A tyrosine on one of the target's helices was the landmark of this site, with several binder side chains gathered around its ring. The target was the biopolymer transporter ExbD from Sphingomonadales, possibly just one domain of it, and the binder was a 94-residue minibinder.

Target sequence: MKKTIMPGFLFGSAALLTSCLREGQDAAQLVLNVKRDGGGCRVMLQGERVTSERLMEIGRQAKTRRAIVLHDKETPYKCIGGAVFTLQRAGINRVDVAVWDES

Starting binder: DFDDWEEISLDELEKIIKKNKKVLKKSYKSLKKLIKKTRKKKGLKLEAVYNEEYNAIAIFLLVPKGVEIDEEIKKLVKKVKKLGILAFVHKDLQ

Predicted complex (target, then binder):
């Protein structure tokens, strides 16, 4: 699979941002966008805002074991940690985390 | 919900892992070493978040551009991840 948690971007990560760009064709991978929402978190799964319970449900039924969590520089670590933890509890055990600028 | 996670200090992290030493077993020593080495290595930062309901920890190792991570820190991160604790290495963005 991938060196995913090394978004410090030594091995494969810039190239794997092309993986992010290609994941629409790898329809199996879950793609989350995680952002600050005031004092809380906005977690989007392919355009749908999800709670932790909804994300758990989707993750348990997903055919893929892979996900990528995209976040920006302002995203609180609690939001990233919560999203990744929820995915892992749902059985998604290959979770990548990457910074994504929308420019 | 995701808001149930809170950022904690390294001192709080040390208290939590000490309190859970029996459950953590080998992870406890690895976490303790990781915290110690991160404090000693100029430029490295370790951020931690905690969820009390699940008694769950996530840690994020922040590595500035140009800072080299030695092999012992890499091994500790892998050990922590293998034992079910989230670990994430974040390098500076360009």
């Amino acid at each position: 699979m991938k060196k995913t948690i090394m978004p410090g971007f030594l091995f494969g990560s810039a190239a794997l941002l092309t993986s992010c760009l290609r994941e629409g064709q790898d329809a199996a991978q879950l793609v989350l966008n995680v952002k600050r929402d005031g004092g809380g978190c906005r977690v989007m799964l392919q355009g749908e805002r999800v709670t932790s319970e909804r994300l758990m449900e989707i993750g348990r039924q997903a055919k893929t074991r892979r996900a990528i969590v995209l976040h920006d520089k302002e995203t609180p670590y609690k939001c990233i940690g919560g999203a990744v933890f929820t995915l892992q509890r749902a059985g998604i055990n290959r979770v990548d985390v990457a910074v994504w600028d929308e420019s | 919900d995701f808001d149930d996670w809170e950022e904690i200090s390294l001192d709080e992290l040390e208290k939590i892992i000490k309190k859970n030493k029996k459950v953590l077993k080998k992870s406890y020593k690895s976490l303790k070493k990781l915290i110690k080495k991160t404090r000693k290595k100029k430029g490295l930062k370790l951020e931690a978040v905690y969820n009390e309901e699940y008694n769950a920890i996530a840690i994020f190792l922040l590595v500035p551009k140009g800072v080299e991570i030695d092999e012992e820190i890499k091994k500790l991160v892998k050990k922590v991840k293998k034992l079910g604790i989230l670990a994430f290495v974040h390098k500076d963005l360009q």

All structures and binding effects here were computed, and only experiments could confirm them. Every edit was made to the binder and judged against the parent sequence, meaning the best design up to that point.

Round 1 tried Phe88Trp on the binder's third strand, where the phenylalanine lay against target Val97. The calculation showed no real preference. The binder shifted, and the tryptophan covered target Val84 as well as Val97. This hydrophobic patch apparently had room for a larger ring without rewarding it.

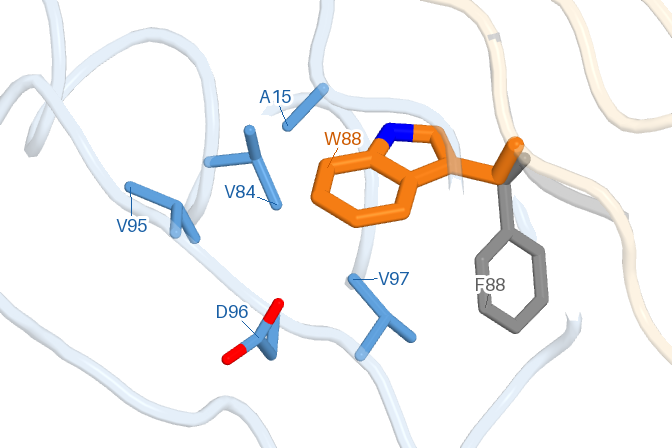
Phe88Trp near target Val84, Val95 and Val97, with the old binder laid onto the new pose; in the close-ups, old side chains are gray, new ones orange and target residues blue. Throughout, dashed lines are the polar contacts of just the one model drawn; the text goes by what most predictions agree on, which may be fewer bonds.

In round 2, Val49Trp replaced a first-strand valine that sat against target Tyr77 and Lys78. The predicted loss was large. No reliable binding arrangement emerged, so the new contacts could not be read. An indole may simply have been too bulky for a spot so close to the target helix.

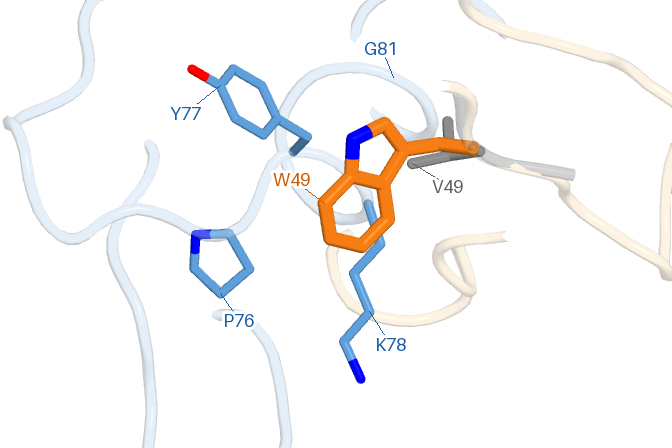
Val49Trp by target Tyr77 and Lys78, with the variant laid onto the earlier design's pose.

Round 3 combined Asp3Gln, Glu7Leu and Phe60Leu. Asp3 touched target Gly40 and hydrogen-bonded to the Cys41 backbone, Glu7 only grazed target residues 76 to 78, and Phe60, on the second strand, rested on target Tyr77 and Ile80. The set was strongly disfavored by the calculation, which could not place the binder with confidence. Removing two negative charges and an aromatic ring at once left the cause unresolved.

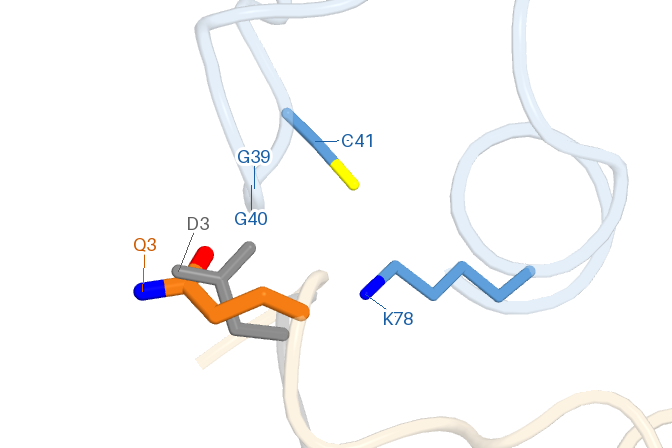
Asp3Gln beside target Gly40, Cys41 and Lys78.

Leu62Thr, in round 4, changed a second-strand leucine that leaned on target Tyr77. Predicted binding stayed about level. In a shifted pose, the threonine hydrogen-bonded to the tyrosine, so a polar contact seems to have been an even trade for a hydrophobic one.

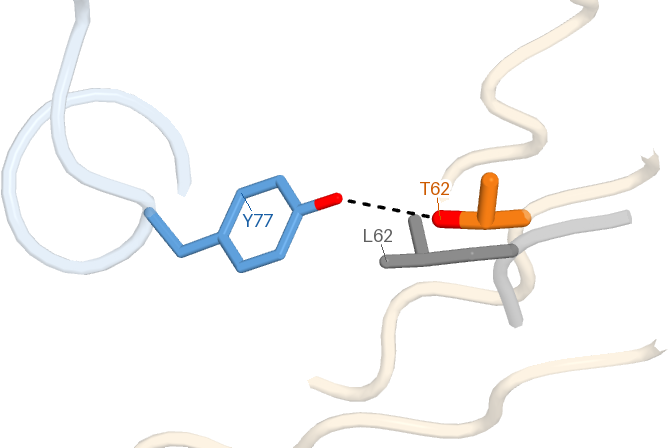
Leu62Thr next to target Tyr77.

Round 5 made Trp5Phe in the N-terminal loop, where the indole lay across target Lys78, Gly81, Gly82 and Phe85. The calculation was largely indifferent. Phenylalanine kept those partners as the pose moved, while binder Phe2 picked up target Val50 and binder Val49 let go of target Lys78. Glycines leave a flat stretch on a helix, which either ring could probably cover.

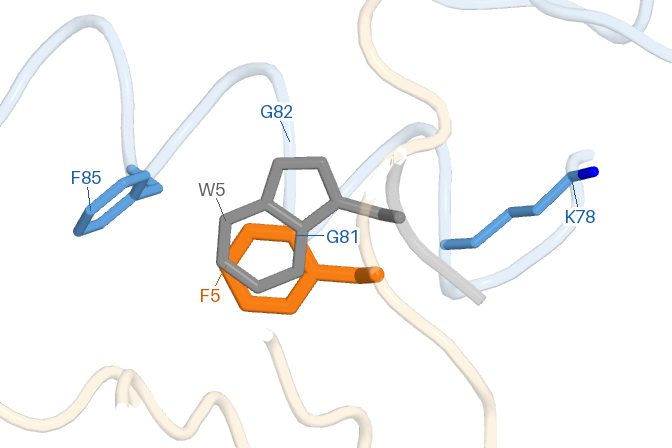
Trp5Phe over target Lys78, Gly81, Gly82 and Phe85.

Round 6 moved to the C-terminal loop with Leu93Phe, at a leucine in contact with target Val99. Neither a gain nor a loss was predicted. The binder repositioned, and the phenylalanine merely brushed target Tyr77, apparently finding no pocket for its ring.

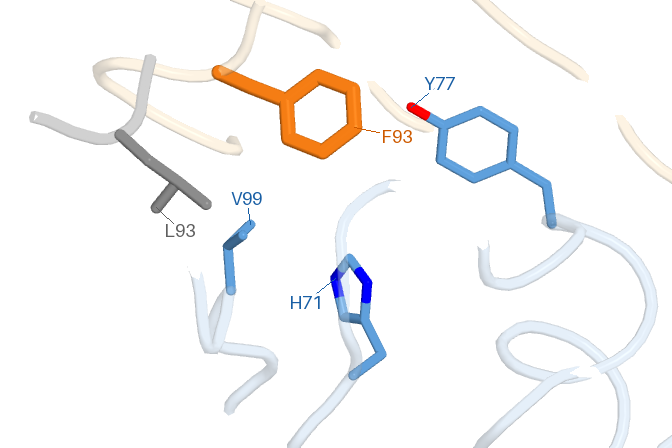
Leu93Phe with target His71, Tyr77 and Val99, the old binder laid onto the new pose.

In round 7, Leu93Val shortened that same neighbor of target Val99. This was expected to make little difference. The pose shifted and the valine had no lasting contact with the target. Together with the previous round, that suggested the leucine's contact was dispensable in this parent sequence.

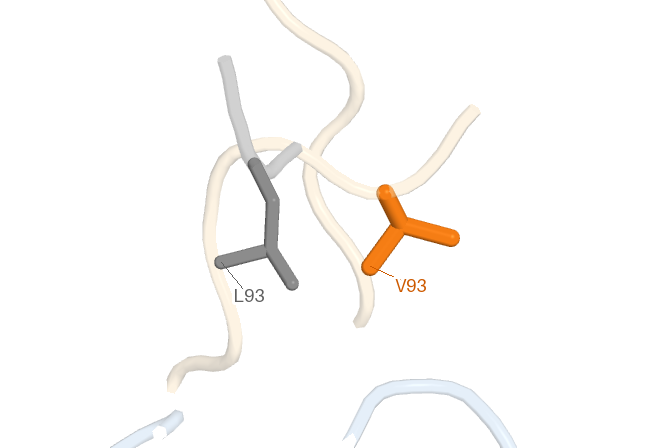
Leu93Val, with the old binder laid onto the new pose and no target residue close enough to draw.

Round 8 tried Leu62Glu, again at the leucine resting on target Tyr77. The edit was favored by the calculation and entered the parent sequence. With the binder repositioned, the glutamate both hydrogen-bonded to the tyrosine and lay against it. Leucine had offered only packing and threonine only the bond, so a longer chain with a polar tip may have won by supplying both.

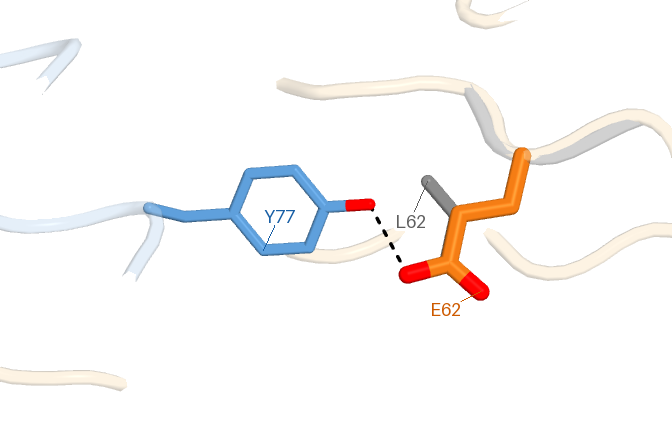
Leu62Glu beside target Tyr77, with the old binder laid onto the new pose.

Round 9 brought together Asn20His, Tyr54His and His90Asp. Asn20, in the first helix, and His90, on the third strand, had no consistent target contact in this parent sequence. Tyr54, in a loop, touched target Phe85 and Arg89 and hydrogen-bonded to the arginine. The result was a predicted gain, and all three edits were carried forward.

His20 stayed clear of the target, and His54 retained only Phe85. In the shifted pose, Asp90 nestled against target His71, Tyr77 and Val97, hydrogen-bonding to the histidine, the tyrosine and the backbone of Ala98 and Val99. Binder Phe60 also reached target Val97, while binder Glu62 lost its bond to Tyr77. A compact carboxylate suits such a cluster of hydrogen-bond donors, which made Asp90 a plausible contributor, although it was not introduced alone.

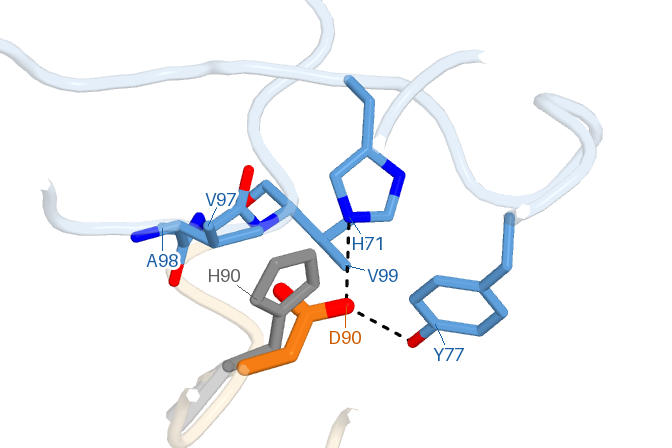
His90Asp among target His71, Tyr77, Val97, Ala98 and Val99, with the old binder laid onto the new pose.

Round 10 tested Val80Leu in the binder's third helix, at a valine with no regular target partner. It was expected to help, and it joined the parent sequence. The leucine made no regular contact either, but neighboring binder Lys81 gained a hydrogen bond to the backbone of target Val95. Altered packing within the binder might have positioned the lysine, though the contacts did not establish that.

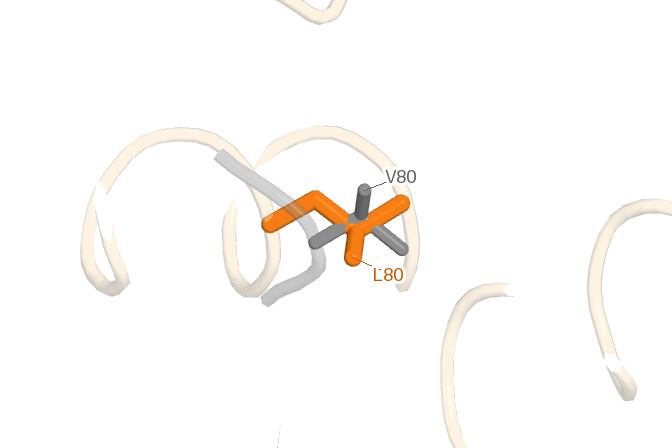
Val80Leu, with no target residue near enough to be shown.

Asp1Leu, Leu86Glu and Asp90Glu made up round 11. Asp1 touched target Thr51 and hydrogen-bonded to Ser52, loop residue Leu86 lay on target Val84, Phe85 and Gln88, and Asp90 held the polar network around target His71. The calculation predicted a heavy loss. Leu1 touched target Ser52 and Phe85 without hydrogen bonding, and Glu86 kept only Gln88. Glu90 still bonded to target His71 and Tyr77 but no longer to the backbone, and binder Asp92 lost its salt bridge to target Lys73. A charge beside a hydrophobic patch and an overlong acid were both reasonable suspects.

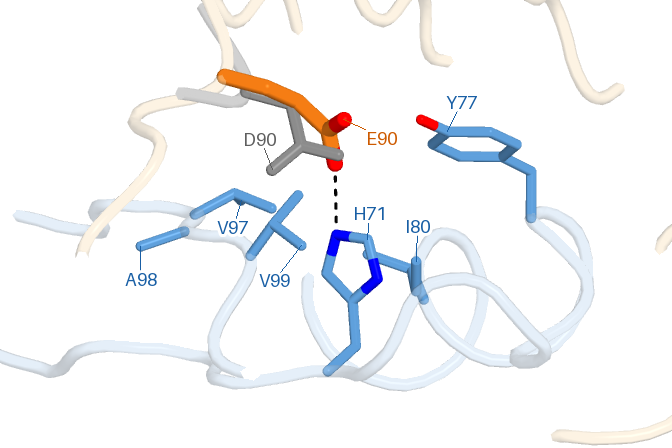
Asp90Glu near target His71, Tyr77 and Val97 to Val99.

Round 12 applied Asp3Ile, Trp5Val and Val49Met. By now Asp3 only skimmed target Gly40 and Cys41, while Trp5 covered the glycine stretch and Val49 met target Tyr77 and Lys78. Together they were expected to hurt badly. Ile3 lay on target Phe85, Thr86 and Arg89, Val5 no longer reached Gly82, and Met49 kept the valine's partners. Binder Asp1 also lost its hold on target Thr51 and Ser52. The N-terminal loop seemed to have rearranged, perhaps for lack of a flat ring at position 5, but no edit could be singled out.

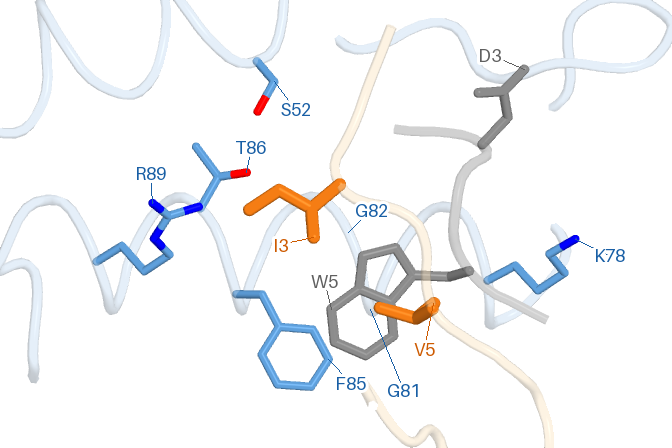
Trp5Val and Asp3Ile by target Lys78, Gly81, Gly82, Phe85, Thr86 and Arg89.

In round 13, Asp90Arg alone replaced the aspartate bonded to target His71, Tyr77 and the Ala98 and Val99 backbone. The calculation disfavored it sharply. Arginine still touched both rings but hydrogen-bonded only to His71. The binder shifted, separating its Phe60 from target Val97 and its Lys81 from target Val95. A long, positive side chain probably could not stand in for a short acceptor, especially with target Lys73 nearby. Like glutamate, it missed the backbone bonds.

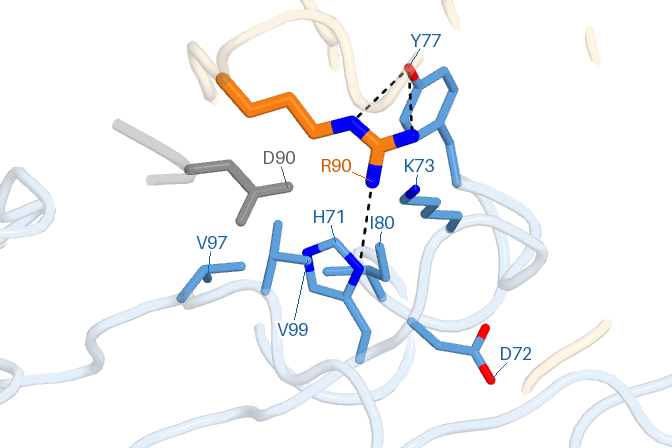
Asp90Arg with target His71, Lys73, Tyr77, Val97 and Val99.

Round 14 grouped Phe60Tyr, Glu62Leu and Leu86Val. Phe60 sat among target Tyr77, Ile80, Gly81 and Val97, Glu62 now made only glancing contact with Tyr77, and Leu86 spanned target Val84, Phe85 and Gln88. A large predicted loss followed. Tyr60 hydrogen-bonded to the target Gly81 backbone but gave up Val97, Leu62 leaned on Tyr77, and Val86 fell short of Gln88. Binder Lys81 and Phe88 both lost target Val95. The added hydroxyl may have disturbed a snug hydrophobic fit, though the other edits could also have been responsible.

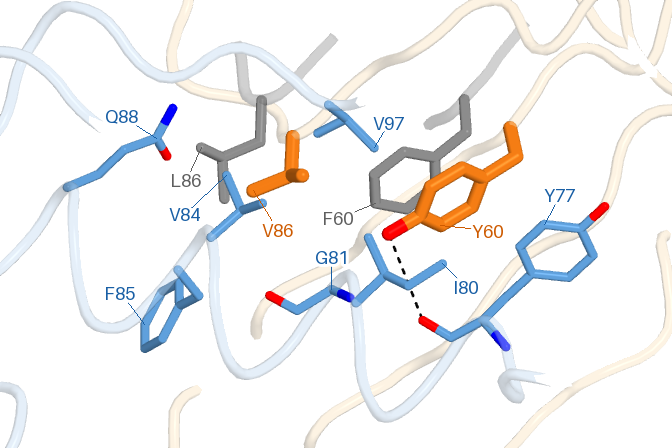
Phe60Tyr and Leu86Val against target Tyr77, Ile80, Gly81, Val84, Phe85, Gln88 and Val97.

Round 15 was Val89Ile, at a third-strand valine that scarcely reached target Val97. The computed outcome was essentially unchanged. Isoleucine was just as peripheral, and both residues are beta-branched and comfortable in strands, which likely explained the tie.

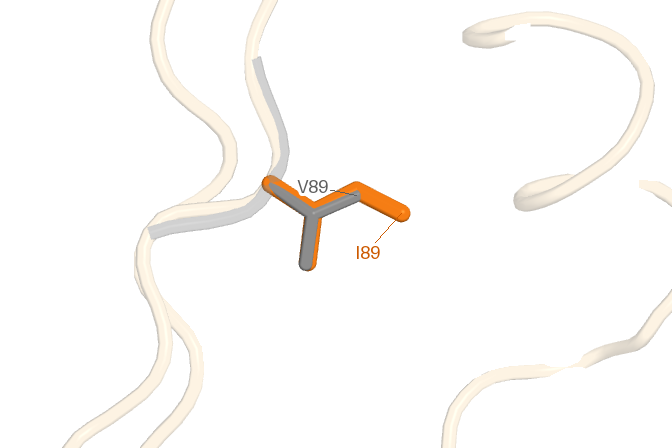
Val89Ile, with no target residue within drawing range.

Gln94Asn, in round 16, shortened the C-terminal residue, which touched target Trp100 and Asp101 and hydrogen-bonded to the Asp101 backbone. It was expected neither to help nor to hurt. Asparagine preserved those contacts and added a bond to the Asp101 side chain, while binder Lys81 lost its bond to target Val95. Either amide appeared adequate here.

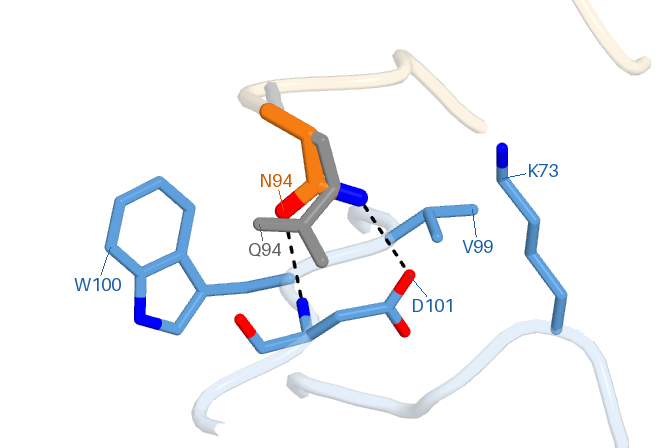
Gln94Asn near target Val99, Trp100 and Asp101.

Round 17 tried Asp1Gly, removing the side chain that touched target Thr51 and hydrogen-bonded to Ser52. The prediction hardly moved, even though glycine was left only grazing Ser52. Hydrogen bonds at a chain end often compete with water and may contribute little.

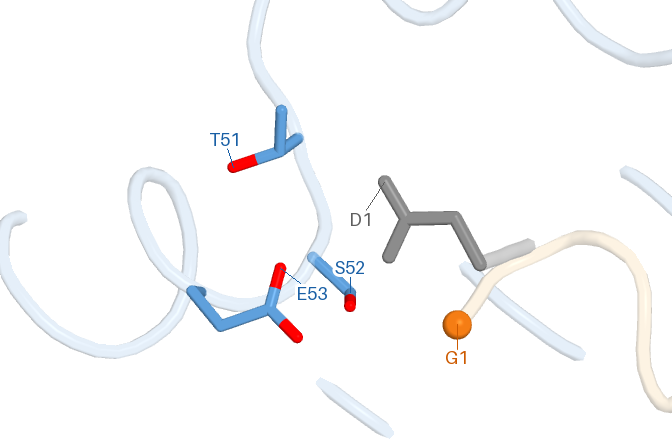
Asp1Gly beside target Thr51, Ser52 and Glu53.

Round 18 combined Glu7Ala, Val49Leu and Phe88Ile. Glu7 hydrogen-bonded to the backbone of target Tyr77, Val49 touched target Tyr77 and Lys78, and Phe88 covered target Val84, Val95 and Val97. This combination was heavily disfavored by the calculation. Ala7 lost contact, Leu49 kept the same partners, and Ile88 no longer reached Val95. Binder Phe60 and Lys81 also came away from target Val97 and Val95, respectively. Thinner coverage of the valine patch could have mattered, as could the missing bond or extra bulk at position 49.

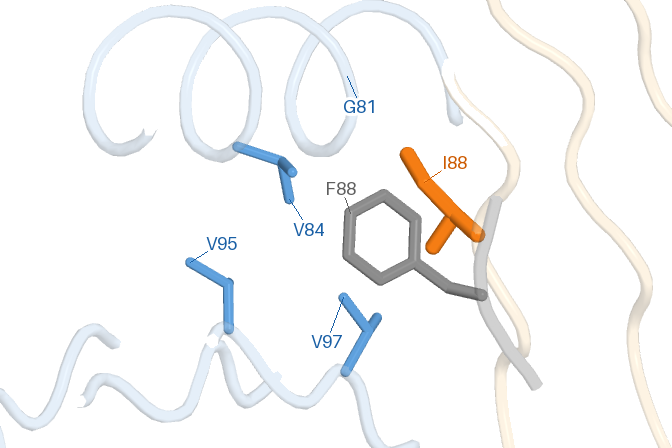
Phe88Ile by target Gly81, Val84, Val95 and Val97.

The best design overall was the parent sequence from round 10, carrying Asn20His, Tyr54His, Leu62Glu, Val80Leu and His90Asp. The calculation favored it over the start by a wide margin and modelled its interface confidently.

Final binder: DFDDWEEISLDELEKIIKKHKKVLKKSYKSLKKLIKKTRKKKGLKLEAVYNEEHNAIAIFLEVPKGVEIDEEIKKLVKKLKKLGILAFVDKDLQ

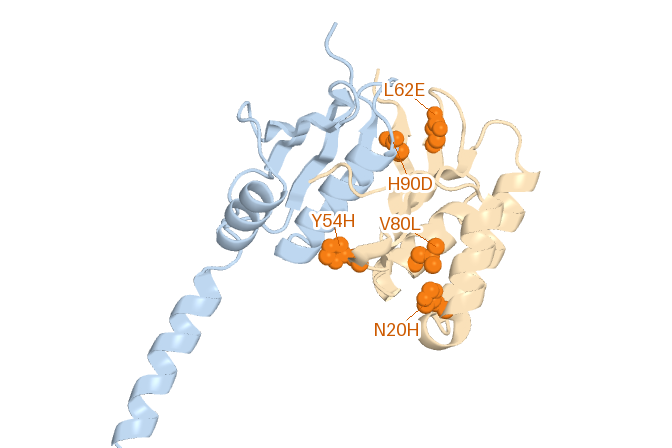
The whole final complex, with the target pale blue, the binder pale orange and side chains that differ from the start as orange spheres.

For this target, the predictions favored hydrophobic coverage of the helix running from Tyr77 to Arg89, with a precise polar fit beside it. The clearest preference was for a short acid at binder position 90, reaching target His71, Tyr77 and the Ala98 and Val99 backbone. Next to it, binder residues 91 and 93 paired backbone to backbone with target Val99, and binder Asp92 formed a salt bridge with target Lys73. Glutamate was favored at binder position 62, although its bond to target Tyr77 did not persist.

The favored designs kept an aromatic at binder position 5 over the target's glycines and another at 88 on its valines, with phenylalanine and tryptophan about equal at both. They also kept binder Phe60 against target Tyr77 and Ile80, Leu86 against target Val84 and Phe85, and a small valine at 49. Binder Phe2 sat among target Cys41, Val43, Leu55 and Ala83 but was never varied. Leucine was preferred at binder position 80 despite lying off the interface, while positions 1, 89, 93 and 94 tolerated their single edits.

The predictions argued most directly against tryptophan at binder position 49 and arginine at 90. Replacing the rings at 5, 60 or 88 with aliphatic residues, adding a hydroxyl at 60, shortening or charging 86, and lengthening the acid at 90 also looked risky, but that evidence came only from combined edits.